The target is a four helix bundle protein from Bacteroidota.

Target sequence: MENTGNRIVDISFEFALNVIKFTEMLEDQRIYRLADQLWRSGTSIGANIEEAQCAETRLDFIHKLKIAAKECEETSYWLKICRRHERYPFDESLWQQNEEIKRILSAIIGTSRRRLNNRNRKQ

Starting nanobody, numbered sequentially along the chain: AVQLQASGGGFVQPGGSLRLSCAASGFTVRVYDMGWFRQAPGKEREFVSAISSDSGSTYYADSVKGRFTISRDNSKNTVYLQMNSLRAEDTATYYCARENLLVDLPPSRPGLYDVWGQGTQVTVSS

Every structure and every effect on binding described here is predicted by computer, not measured.

The first mutant is D104K. In the starting design, our initial baseline, this CDR3 aspartate forms a salt bridge with target R114. The mutant scores below the baseline and cannot be placed reliably on the target. The likely reason is that lysine turns an attraction to arginine into a repulsion.

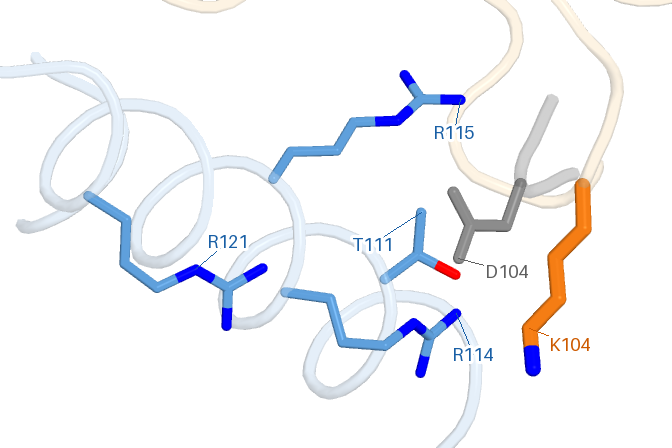
D104K near target R114 and R115, with the old side chain gray, the new one orange and target residues blue. Throughout, dashed lines are the polar contacts of just the one model drawn; a bond that most other predictions lack is treated as absent in the text.

V31M lengthens a CDR1 valine that rests against target A55 and F61 while its backbone hydrogen-bonds to target R58. This scores below the baseline, with no dependable binding geometry. A long, flexible methionine may not fit where the compact valine sits.

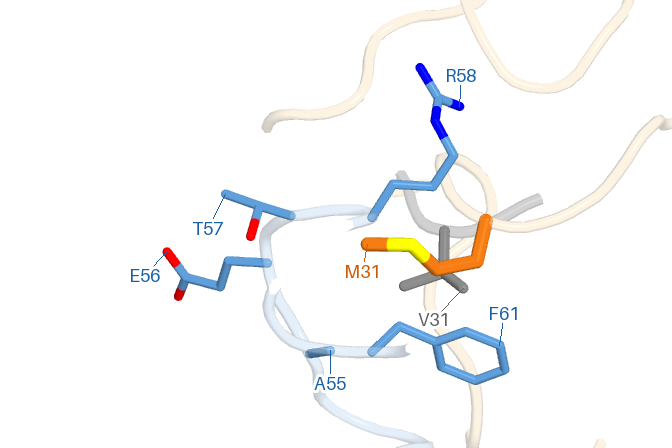
V31M beside target A55, R58 and F61.

L112S replaces a CDR3 leucine that only grazes target R115. The mutant scores level with the baseline and is not kept. Serine makes no lasting contact, which suggests that the leucine contributes little.

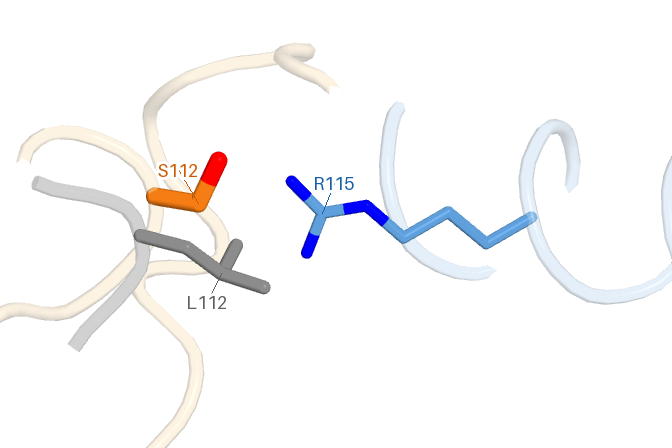
L112S with target R115.

In CDR2, D54R reverses the charge of an aspartate lying against target L116. It scores below the baseline, and its placement is uncertain. Target R58 and R115 are nearby, so another arginine is probably repelled.

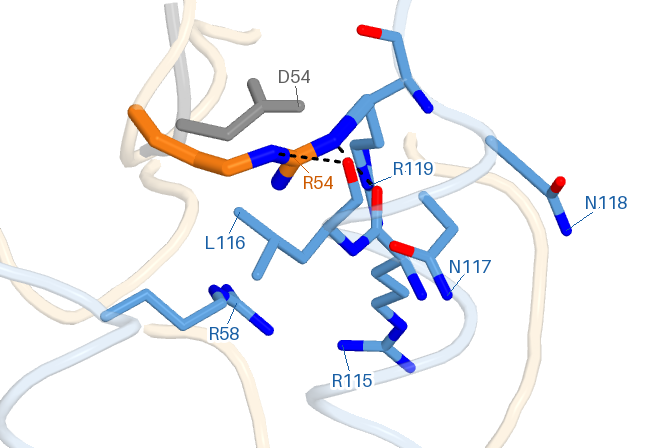
D54R near target R58, R115 and L116.

V31W puts the largest aromatic side chain in place of the valine touching target A55 and F61. The result scores far below the baseline, and no convincing complex emerges. The steeper drop than with methionine points to limited room.

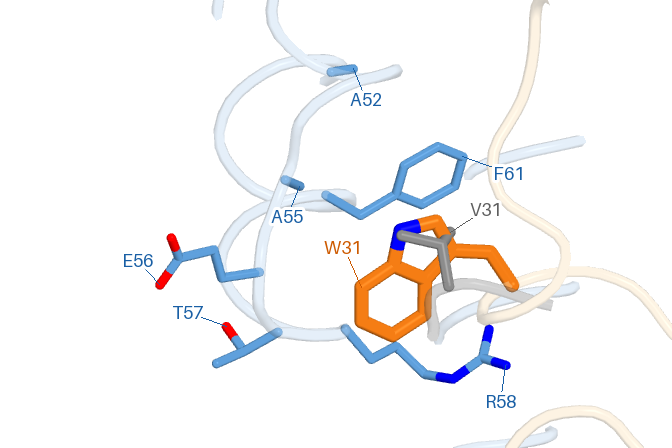
V31W among target A55, T57 and F61.

V31I adds just one carbon to that valine, again beside target A55 and F61. It scores about even with the baseline, so valine stays. Isoleucine touches target A55, T57 and F61, though without the backbone hydrogen bond to R58. The site seems to accept a small, beta-branched hydrophobic residue.

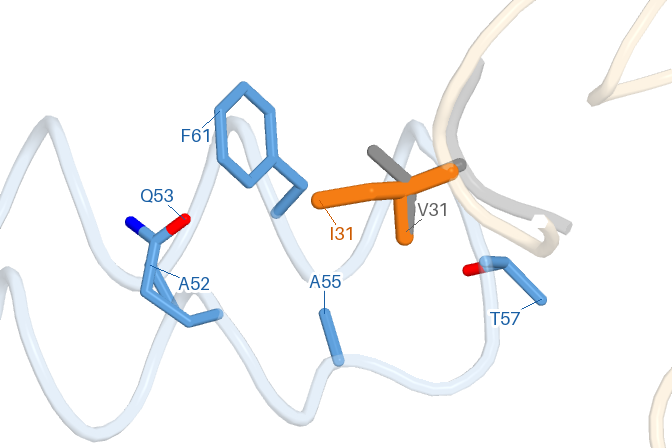
V31I with target A55, T57 and F61.

T28K+Y32F+S53G+V103S alters all three CDRs. In CDR1, T28 hydrogen-bonds to the backbone of target Q53, and Y32 brushes target N6, Q53 and R58. S53 in CDR2 hydrogen-bonds to target R58, as does the backbone of V103 in CDR3 to target R115. The combination scores below the baseline and lacks a trustworthy structure. Lost hydrogen bonds or added positive charge could be responsible, but no single mutation can be blamed.

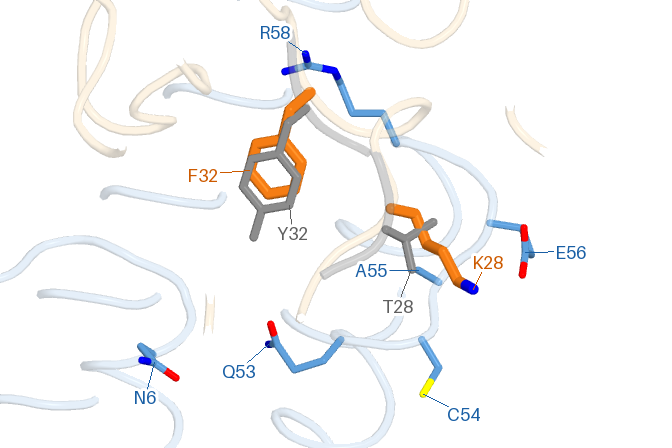
T28K and Y32F near target N6, Q53 and R58.

V103L enlarges the CDR3 valine whose backbone bonds to target R115. It scores below the baseline, with no reliable placement. Leucine offers the same backbone groups, so that contact alone does not explain the drop; perhaps valine helps shape the loop.

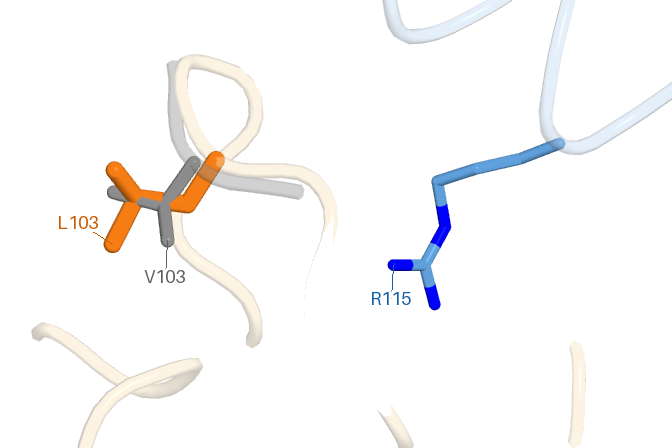
V103L beside target R115.

L101H changes a CDR3 leucine nestled against target F61 and I108. The mutant scores on a par with the baseline and is not carried forward. Histidine keeps those partners, and binder R98 gains a hydrogen bond to the backbone of target G5. A flat ring apparently covers this hydrophobic patch adequately, despite its polarity.

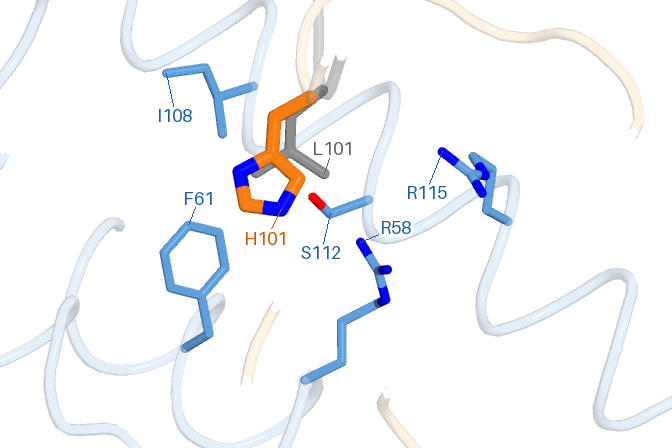
L101H with target F61 and I108.

T28N+L112R replaces the CDR1 threonine bonded to the backbone of target Q53 and the CDR3 leucine skimming target R115. This pair scores far above the baseline and takes its place. N28 now hydrogen-bonds to the backbone of target A55, while R112 lies against target R115 despite their like charges. The amide may reach the target backbone more comfortably, and arginines can stack, but the two effects cannot be separated.

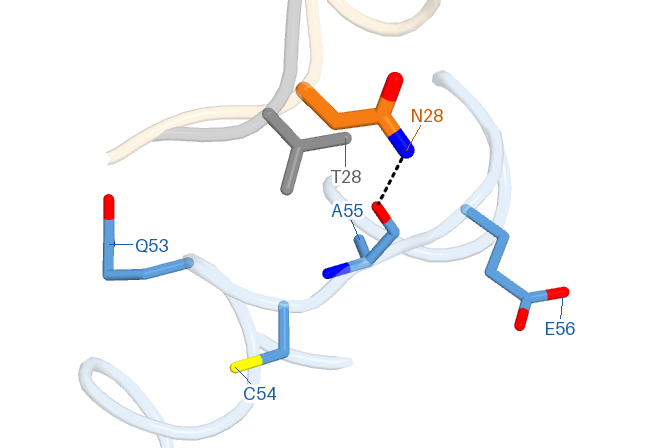
T28N alongside target Q53, C54, A55 and E56.

S53W+S55E changes two CDR2 serines. In the new baseline, S53 lightly touches target R58 and R119, and S55 has no regular partner. The mutant scores far below the baseline. W53 presses on target R58 and L116, while E55 remains unengaged. The added contacts do not explain the fall, although tryptophan might disturb the salt bridges around target R58.

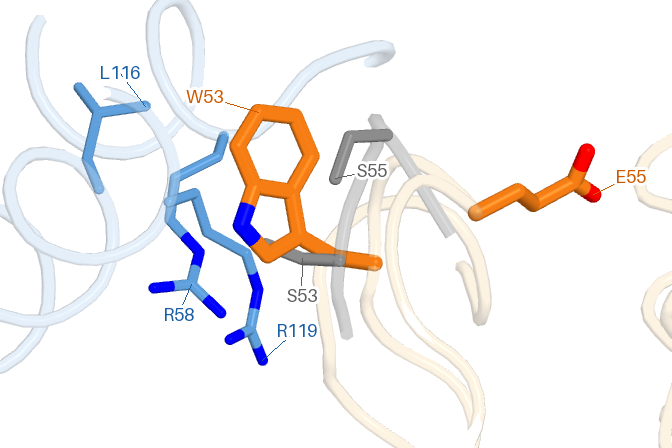
S53W+S55E near target R58, L116 and R119.

Y32W+L101Q+L105D+R112D spans CDR1 and CDR3. Binder Y32 grazes target Q53, R58 and F61; L101 covers target F61 and I108, with its backbone bonded to target T111. L105 brushes target R115, and R112 leans on it. Together the mutations score below the baseline.

The nanobody shifts: W32 and Q101 meet target F61, Q101 hydrogen-bonds to target R58 and S112, and neither new aspartate finds a stable partner. Binder D33 and E99 lose their salt bridges to target R58, and V103 its backbone bond to target R115. New bridges join binder D33 to target R115, and D54 to target R58 and R115. These gains may not repay the lost bonds and the lost packing on target I108.

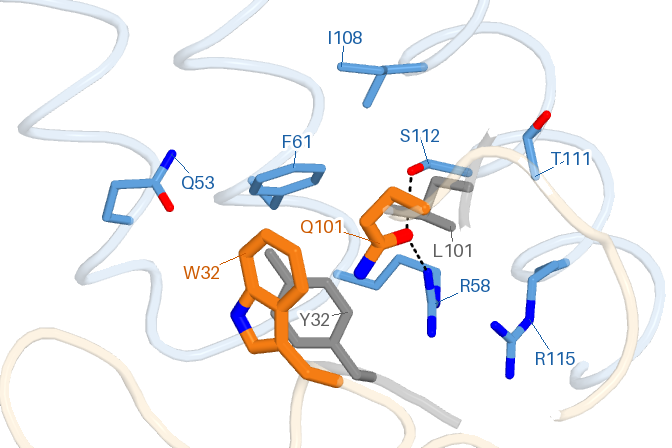
L101Q and Y32W with target R58, F61, I108 and S112.

V31F+S53G replaces the CDR1 valine, now against target T57 and F61, and the CDR2 serine at the edge of target R58 and R119. The pair scores far below the baseline and yields no credible complex. Crowding by phenylalanine would fit the earlier results at position 31, though glycine may contribute.

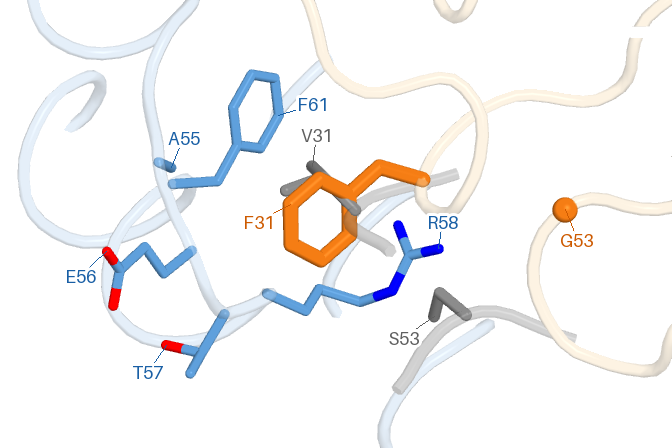
V31F+S53G near target T57, R58 and F61.

P107Y changes a CDR3 proline with no persistent target contact. It scores above the baseline and is carried forward. Tyrosine lies along target N120, R121 and K122, forming a backbone-to-backbone hydrogen bond with R121. Binder D104 gains a salt bridge to target R121, and P106 settles against target R121 and K122. The gain plausibly comes from a broad ring and a backbone NH, which proline lacks, engaging the target's C-terminal tail.

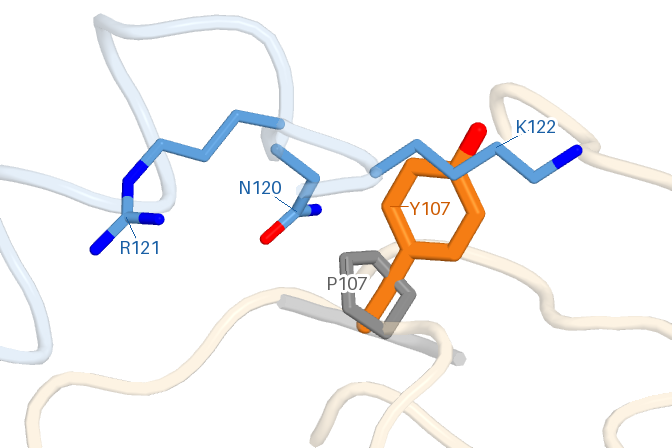
P107Y with target N120, R121 and K122.

V31F+Y107K swaps that tail-contacting tyrosine along with the valine on target T57 and F61. The mutant scores far below the baseline, and its position on the target is unresolved. Phenylalanine may again be too bulky, while lysine brings positive charge to a basic tail; either could matter.

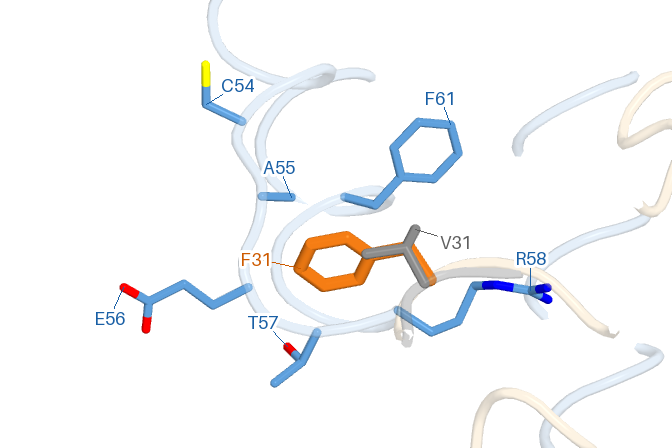
V31F laid onto the earlier design's pose, near target T57, R58 and F61.

R30N+S53G+P106G+R112A shortens side chains in every CDR. Binder R30 skims target E56 and T57, S53 rests on target R58, and P106 on target R121, K122 and Q123. R112 sits against target R115 and hydrogen-bonds to target N120. This mutant scores above the baseline and replaces it.

N30 hydrogen-bonds to the backbone of target E56, while G53, G106 and A112 make only glancing contacts. Binder D33 gains salt bridges to target R115 and R121, and E99 packs against target R115. Binder D54 leaves target T57, and N100 and V103 lose backbone bonds to target R115. Removing positive charge and bulk may let the target's arginines reach the binder's acids, although no mutation is tested alone.

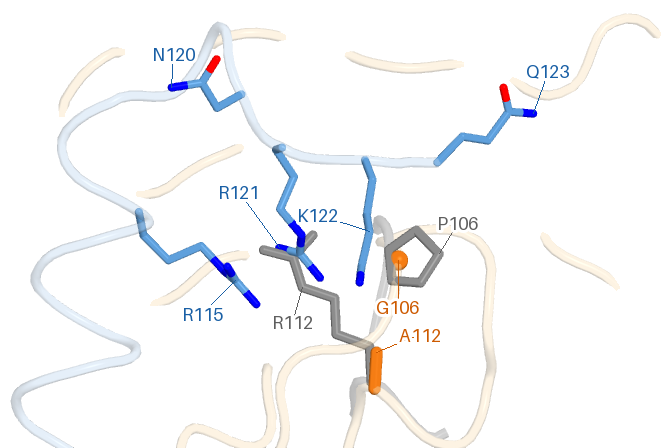
P106G and R112A near target R115, N120, R121, K122 and Q123.

The best design overall carries T28N+R30N+S53G+P106G+P107Y+L112A. It scores far above the starting nanobody, and its interface is predicted with confidence.

Final sequence: AVQLQASGGGFVQPGGSLRLSCAASGFNVNVYDMGWFRQAPGKEREFVSAISGDSGSTYYADSVKGRFTISRDNSKNTVYLQMNSLRAEDTATYYCARENLLVDLGYSRPGAYDVWGQGTQVTVSS

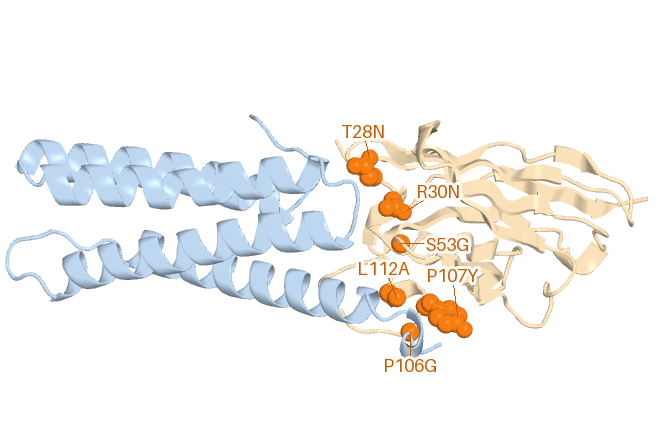
The final complex, with the target pale blue, the binder pale orange and side chains that differ from the start as orange spheres.

Against this target, the predictions favor an acidic binding surface. Binder D33 and E99 pair with target R58, R115 and R121, and D104 with target R114 and R115, while D54 sits against target R58. Positive replacements at binder positions 54 and 104 are disfavored.

They also favor closely fitted packing around target F61: valine or isoleucine at binder position 31, and leucine or histidine at 101, which shares target I108 with binder L102. At the edges, asparagines at binder positions 28 and 30 bond to the backbone of target A55 and E56, though neither is tested alone. Tyrosine at 107 engages the target's tail and improves predicted binding as a single mutation.

The predictions argue against long or aromatic side chains at binder position 31 and leucine at 103, and, less certainly, against bulk at 53. Position 112 appears permissive, with no need for a large side chain.